User: The target is UPF0102 protein A2912_02570 from Candidatus Buchananbacteria.

Target sequence: MDRLSLGKIGEKYARHYLWWRGYKILTANYRKRFGEVDLICKKGRTVVFVEVKTRRGLAAGWPEEAVTPEKLEKIMAAGLSYLAESRRRSDWRIDVLSILVNDQNQPIEIKHFKDVN

Starting minibinder: MKTKKERREEVKAMIAEIEAIIEELKKADKPELKEKIEASKKLLRVAERFLRAGEKSIDAAYDIAEFILKILQ

Predicted complex (target, then binder):
């Protein structure tokens, strides 16, 4: 496991977590000049824009970093552009997946905050 | 090339153009346009918020407005 690629580690665990819970991954790292979405998934008839936050180290604890309103707007703008380009008529929401890993890049805790917009 | 005041006025003009296009598309009352119109309206509100948020957000507002114009034609 690559200790220098925390973002890739977080995405790997996020995909696994979501898969086990019935989410279908539609795309990853969807980017526009005005915003980006880490994972775009489908759960039932709902398209879910997922922000993945990954931290290493027990001493850091959970960053009490709610996604800022500005960041939520950027995620929403990018996610809506995805729906428009893919011609999907779907309900949508924004979720945050917070992943804490140890120094061996093993997940200590995963918190899933649904519908944070 | 462009001053921030000029960029801001350009975004305002783009928003006005988008509003006019949305009104024309609504008159067509076609079901296949409903999602595009709704997405564009939500994105337009985001662009407007960025425009009001200050100098750092004008480029984001511009980029969103440009995207909306592209998907509406």
């Amino acid at each position: 496991m690559d200790r220098l690629s925390l973002g890739k580690i977080g995405e790997k665990y996020a995909r696994h977590y979501l898969w086990w819970r019935g989410y279908k991954i539609l795309t990853a790292n969807y980017r526009k000049r005005f915003g980006e979405v880490d994972l775009i998934c489908k759960k039932g008839r709902t398209v879910v824009f997922v922000e993945v936050k990954t931290r290493r180290g027990l001493a850091a604890g959970w960053p009490e970093e709610a996604v800022t309103p500005e960041k939520l707007e950027k995620i929403m703008a990018a996610g809506l552009s995805y729906l428009a380009e893919s011609r999907r008529r779907s309900d949508w929401r924004i979720d945050v997946l917070s992943i804490l890993v140890n120094d061996q890049n093993q997940p200590i805790e995963i918190k899933h905050f649904k519908d944070v917009n | 090339m462009k001053t921030k005041k000029e960029r801001r006025e350009e975004v305002k003009a783009m928003i006005a153009e988008i509003e006019a296009i949305i009104e024309e598309l609504k008159k067509a009352d076609k079901p296949e346009l409903k999602e595009k119109i709704e997405a564009s309206k939500k994105l337009l509100r985001v662009a407007e918020r960025f425009l009001r948020a200050g100098e750092k957000s004008i480029d984001a507002a511009y980029d969103i407005a440009e995207f909306i114009l592209k998907i509406l034609q």

All structures and effects on binding here are computed by a model, not measured. What does the binder substitution R49Y do?

Advisor: R49Y gives a predicted loss. Arg49, on the binder's helix 2, lies against the target's Glu73 and forms a salt bridge with it. Tyrosine replaces that flexible, charged side chain with a rigid ring, which may fit poorly there, though the variant has no reliable bound structure to confirm this. The starting design remains the template, the best design so far and the base for each new variant.

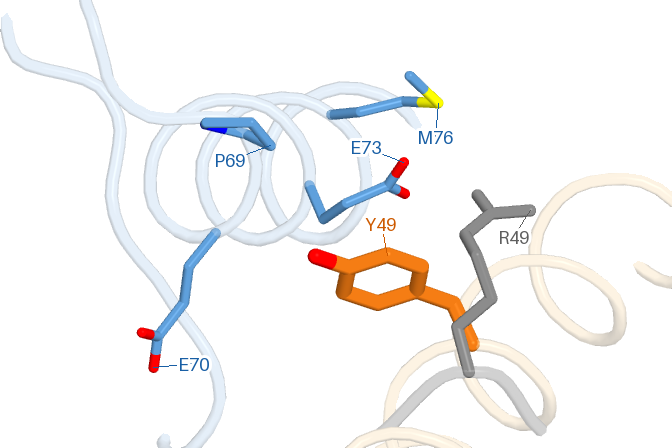
R49Y near target Glu73 and Met76, with the old side chain gray, the new one orange and target residues blue. Dashes in these pictures mark polar contacts in a single prediction; only those that persist from model to model count as bonds in the text.

User: What about R49H together with I64K?

Advisor: This pair is expected to reduce affinity, so the template stays. Histidine is unlikely to keep the salt bridge to target Glu73, while lysine puts a charge where Ile64, on binder helix 3, rests against target Phe34. Either could hurt, and the binder's placement is too uncertain to say more.

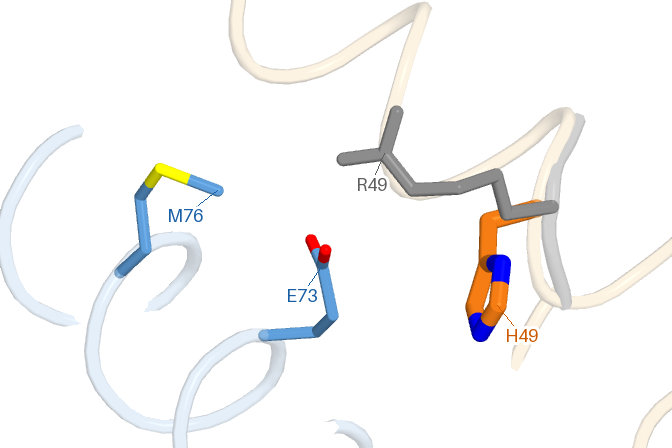
R49H beside target Glu73 and Met76, with the variant overlaid on the template's pose.

User: How does I64M fare alone?

Advisor: It brings a predicted loss and is dropped. The template's contact with target Phe34 gives way to an uncertain binding mode. Methionine is still hydrophobic, but longer and more flexible than isoleucine, which suggests that shape matters at this position.

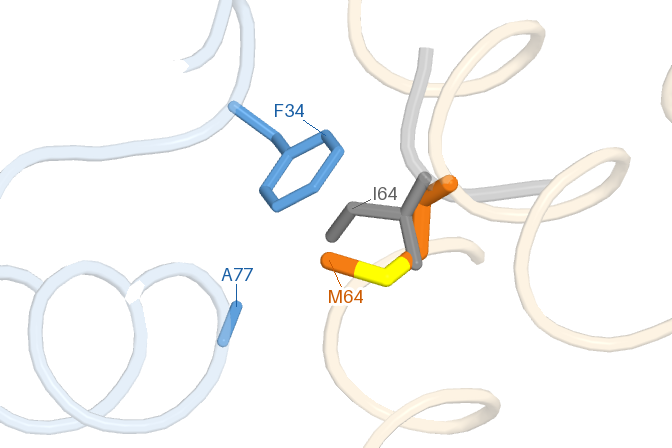
I64M with target Phe34 and Ala77.

User: And R49N with E66L?

Advisor: Predicted affinity is about the same. Binder Asn49 makes a hydrogen bond to target Glu73 in place of arginine's packing and salt bridge. On helix 3, Glu66 had a salt bridge with target Arg33, whereas Leu66 finds no lasting partner. Neither bridge appears essential in this combination, but the template is unchanged.

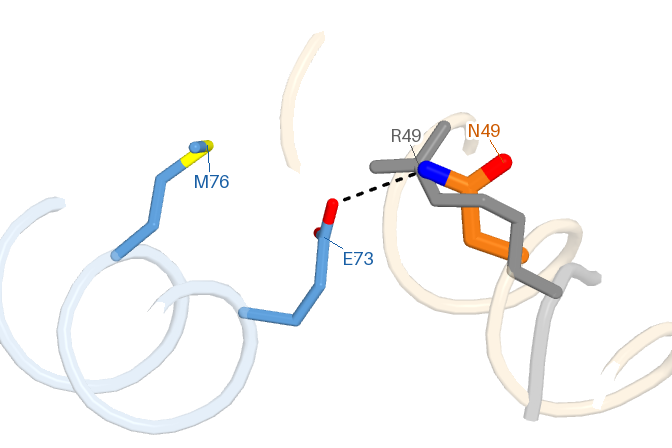
R49N with target Glu73 and Met76.

User: What happens with K42V and D63W?

Advisor: The result is a predicted loss, and neither is kept. In the template, Lys42 on helix 2 leans on target Leu80, while Asp63 on helix 3 contacts target Arg33 and Phe34 and pairs with the arginine's charge. The variant cannot be placed reliably. Valine's shorter reach or the exchange of an acid for bulky tryptophan could be responsible.

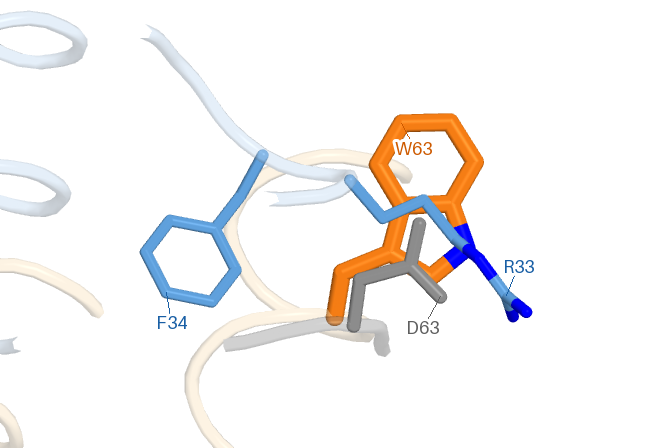
D63W beside target Arg33 and Phe34.

User: What does A60V do?

Advisor: A60V is expected to enhance affinity. Ala60, on binder helix 3, only grazes target Phe34, and valine brushes both Phe34 and Lys74. A somewhat larger hydrophobic side chain may fill spare room, although such light contacts do not fully explain the gain. This variant becomes the template.

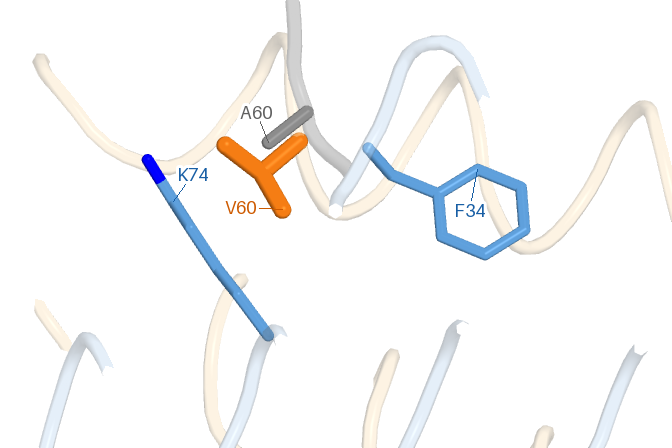
A60V with target Phe34 and Lys74.

User: How does I64K do on that template?

Advisor: It causes a large predicted loss and is discarded. Binder Ile64 now sits against target Phe34 and Ala77, and with lysine the complex is poorly defined. The likely cost is burying a charge between nonpolar side chains that cannot compensate for it.

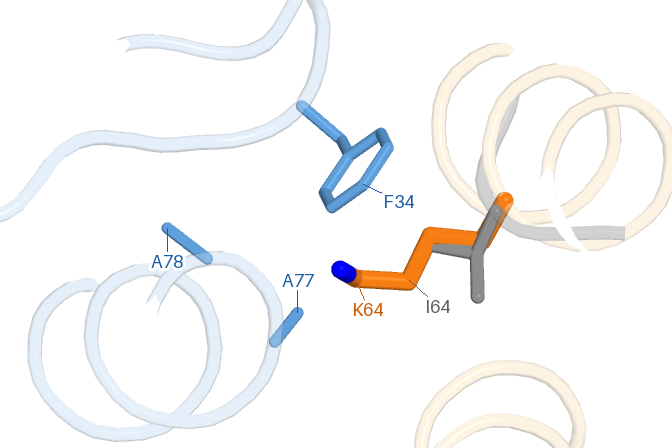
I64K near target Phe34, Ala77 and Ala78, with the variant overlaid on the template's pose.

User: What about V46K plus I64L?

Advisor: Together they are expected to reduce affinity greatly, so the template stands. Val46 on binder helix 2 contacts target Met76, and Ile64 contacts target Phe34 and Ala77, but the variant has no dependable arrangement to compare. A charge beside Met76 is chemically more drastic than exchanging isoleucine for leucine, though this pair does not separate the two effects.

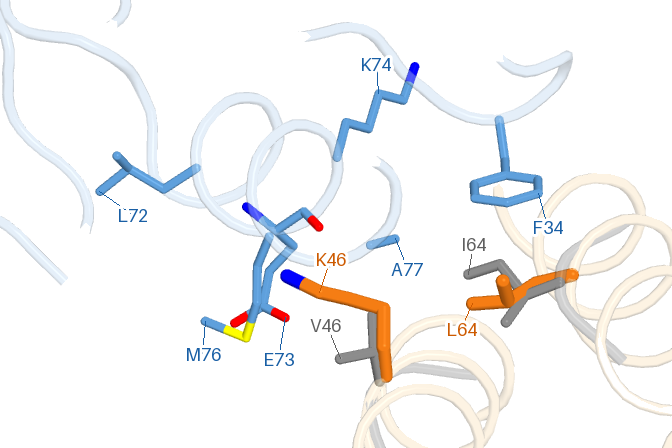
V46K and I64L near target Phe34, Met76 and Ala77, with the variant overlaid on the template's pose.

User: And V46I with I71V?

Advisor: This variant shows a predicted gain. Binder Ile46 keeps valine's contact with target Met76 and also reaches Ala77. On helix 3, Ile71 only skimmed target Ala84, while the smaller Val71 settles against it. Both may improve the nonpolar fit along the target helix, and both enter the template without either taking sole credit.

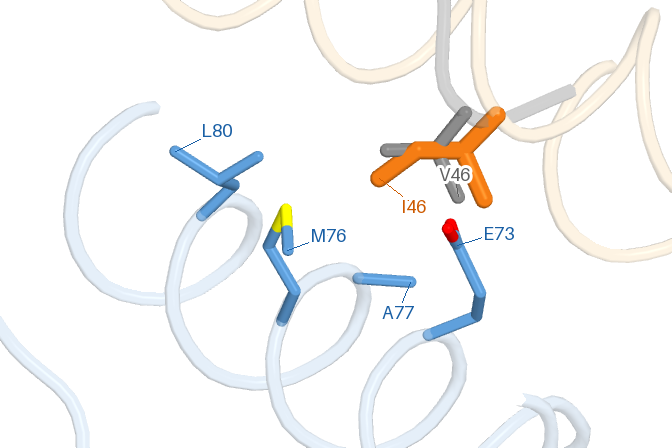
V46I among target Glu73, Met76, Ala77 and Leu80.

User: What comes of R49K and F50V?

Advisor: They produce a large predicted loss and are not retained. In the template, Arg49 forms its salt bridge with target Glu73, and its helix 2 neighbor Phe50 lies across target Glu73 and Lys74. No clear binding mode emerges for the variant. Lysine preserves the charge, so losing the broad phenyl ring is a plausible cause, but either substitution may contribute.

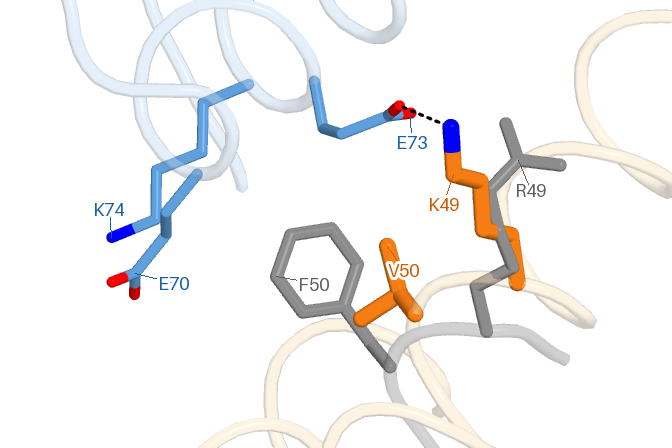
F50V and R49K with target Glu70, Glu73 and Lys74.

User: How about A39I with I64L?

Advisor: These are expected to enhance affinity greatly, and both join the template. On helix 2, Ala39 touched target Ala84, and Ile39 extends to Leu83 as well. Binder Ile64, by now contacting only target Phe34, becomes a leucine that meets both Phe34 and Ala77. Binder Arg49 and Val60 also gain packing against target Glu73 and Phe34, respectively, while binder Glu66 loses its salt bridge to target Arg33. Fuller hydrophobic packing probably outweighs that loss. Since Leu64 is accommodated here, Lys46 looks the likelier problem in the earlier pair.

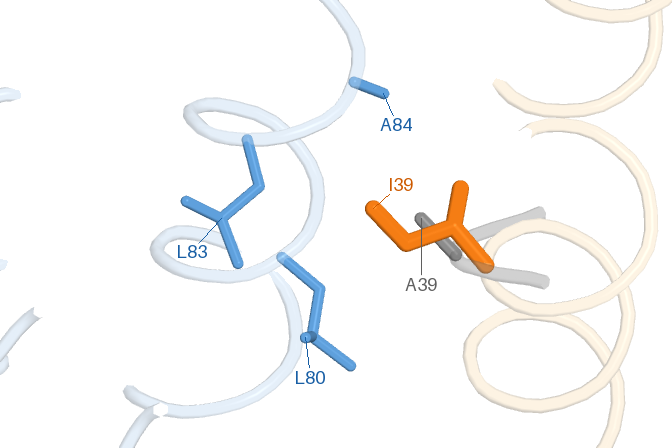
A39I beside target Leu80, Leu83 and Ala84.

User: What do K42L and F67I do?

Advisor: A large predicted loss follows, leaving the template as it is. Binder Lys42 rests on target Leu80, and Phe67 on helix 3 spans target Phe34, Ser81 and Glu85. Isoleucine may be unable to replace that flat ring, but with two substitutions and an unresolved bound position, this is tentative.

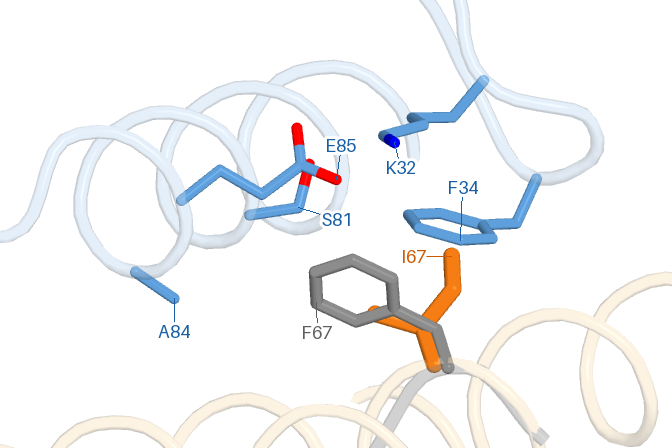
F67I near target Phe34, Ser81 and Glu85, with the variant overlaid on the template's pose.

User: And E35F?

Advisor: E35F yields a predicted gain and is carried forward. Glu35, on binder helix 2, contacted only target Arg89. Phenylalanine reaches target Leu83 and Ala84 along with Arg87, Arg88 and Arg89 in the following loop. An aromatic ring can lie against both nonpolar residues and arginine side chains, which may explain the benefit. It comes even though binder Ile39 loses contact with target Leu83, and binder Lys42 eases away from target Leu80.

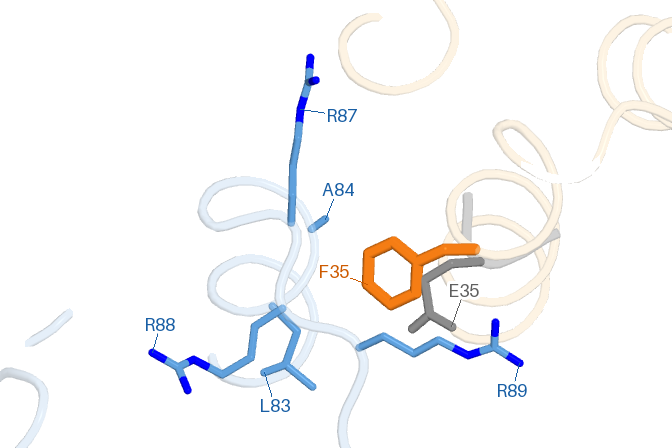
E35F with target Leu83, Ala84, Arg87, Arg88 and Arg89.

User: What does R49N do by itself?

Advisor: Expected affinity is essentially unchanged, so the template keeps Arg49. Asparagine again trades the packing and salt bridge with target Glu73 for a hydrogen bond, and binder Lys42 returns to target Leu80. A neutral polar partner for Glu73 seems to serve about as well as a charged one.

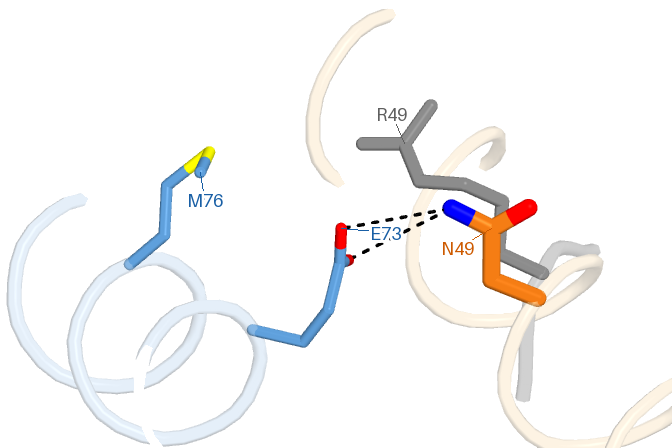
R49N next to target Glu73 and Met76.

User: How does F50H fare?

Advisor: It is expected to reduce affinity sharply and is set aside. Binder His50 makes a hydrogen bond to target Glu73 but gives up phenylalanine's packing across Glu73 and Lys74. Elsewhere, binder Phe35, Ile39 and Arg49 lose packing with target Arg87, Ala84 and Glu73, respectively, while binder Lys42, Ile46 and Val71 gain it with target Leu80, Glu73 and Ala84. The new contacts apparently cannot replace a nonpolar ring lying over the carbon portions of those charged residues.

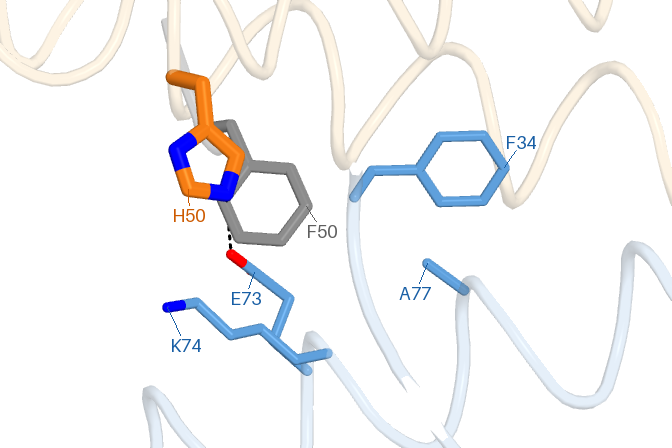
F50H among target Phe34, Glu73, Lys74 and Ala77.

User: What about L43K with F67Y?

Advisor: The pair gives a large predicted loss and is not adopted. Leu43, on binder helix 2, nestles against target Ala77 and Leu80, while binder Phe67 covers target Phe34, Ser81, Ala84 and Glu85. The variant's contacts cannot be trusted. Lysine would bring charge into a nonpolar patch, and tyrosine's hydroxyl might crowd its site.

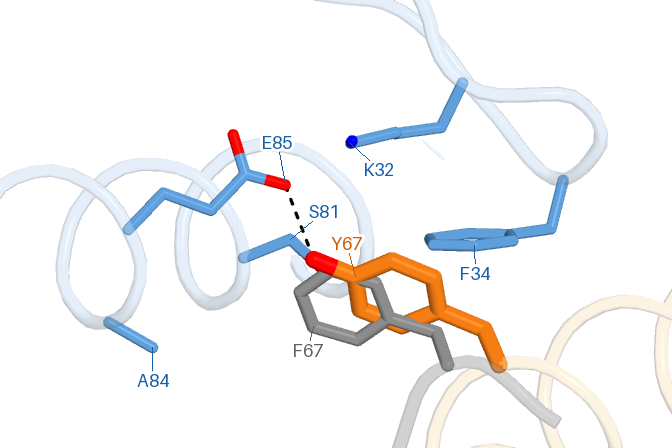
F67Y with target Phe34, Ser81, Ala84 and Glu85.

User: What is the effect of F50T?

Advisor: The predicted loss is large, and the template retains Phe50. Threonine holds no persistent contact where the ring met target Glu73 and Lys74. Binder Phe35, Ile39 and Asp63 also lose packing with target Arg87, Ala84 and Phe34, respectively, although binder Lys42 regains target Leu80. Taken with histidine, this suggests that Phe50 helps seat the whole interface.

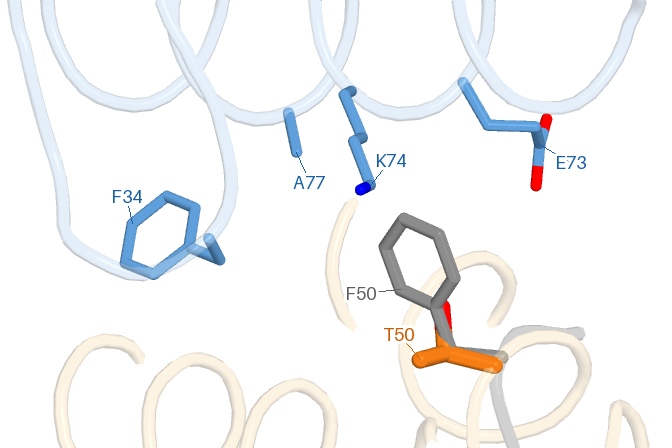
F50T among target Phe34, Glu73, Lys74 and Ala77.

User: And K42I with F67I?

Advisor: This variant is expected to reduce affinity greatly, so neither substitution stays. Binder Ile42 sits against target Leu80, which Lys42 hardly reached. Binder Ile67 keeps target Phe34, Ser81 and Glu85 but loses Ala84. Binder Phe50, Val60 and Val71 pick up target Phe34, Arg33 and Ala84, respectively, yet binder Phe35 parts from target Leu83, Arg87 and Arg88. The binder may shift at the expense of that loop contact, so added contacts need not mean a better fit.

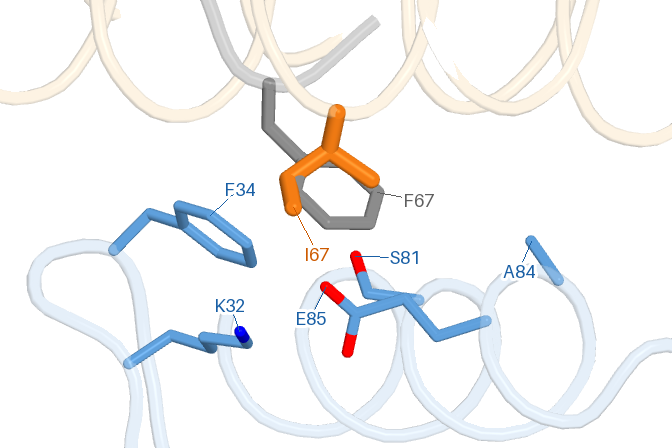
F67I with target Phe34, Ser81, Ala84 and Glu85.

User: What happens with L43F and F67Q?

Advisor: They lead to a large predicted loss, and the template holds. Binder Leu43 fits against target Ala77 and Leu80, where phenylalanine may be too bulky. Glutamine removes the binder ring that covered target Phe34, Ser81, Ala84 and Glu85. The modelled complex is uncertain, and the two effects cannot be separated.

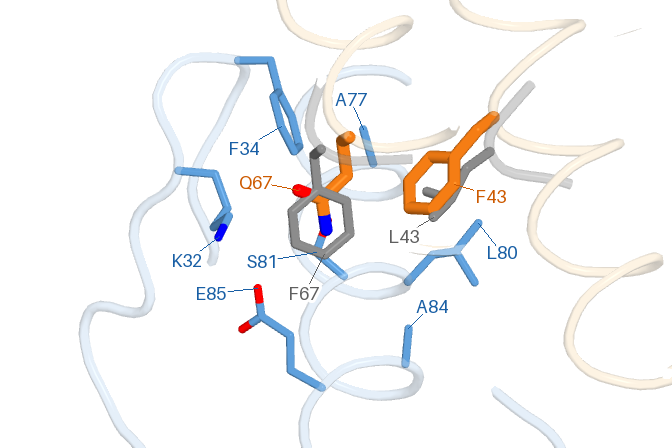
F67Q and L43F near target Phe34, Ala77, Leu80, Ser81 and Ala84.

User: Which design is best overall, and what does this target want from a binder?

Advisor: The best carries E35F, A39I, V46I, A60V, I64L and I71V, with a confidently modelled interface and a large predicted gain over the start.

Final sequence: MKTKKERREEVKAMIAEIEAIIEELKKADKPELKFKIEISKKLLRIAERFLRAGEKSIDVAYDLAEFILKVLQ

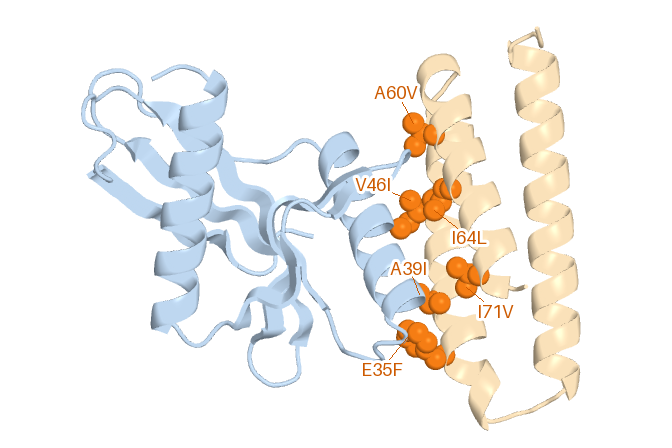
The final complex, with the target pale blue, the binder pale orange and side chains that differ from the start as orange spheres.

The predictions favor a closely fitted hydrophobic face across binder helices 2 and 3. On helix 2, they favor phenylalanine at 35, against target Leu83, Ala84 and the arginine loop, and at 50, over target Glu73 and Lys74. Single substitutions support both. Between them, the aliphatic Ile39, Leu43 and Ile46 cover target Met76, Ala77, Leu80 and Ala84.

On helix 3, the predictions favor valine at 60, a branched hydrophobic residue at 64 and phenylalanine at 67, all gathered around target Phe34. The evidence for binder Ile39, Leu43, Ile46, Leu64 and Phe67 comes from paired substitutions, as does that for Val71, which has no firm contact in the final complex.

Among the polar contacts, binder Asp63 and Glu66 pair with target Arg33 in the final design, though the Glu66 bridge appears dispensable. Binder position 49 accepts arginine or asparagine as a partner for target Glu73.

The predictions disfavor lysine within the binder's hydrophobic face, most clearly at 64, as well as methionine at 64, tyrosine at 49 and smaller or polar replacements for Phe50. Every variant replacing Phe67 also shows a large predicted loss, so that ring is best retained.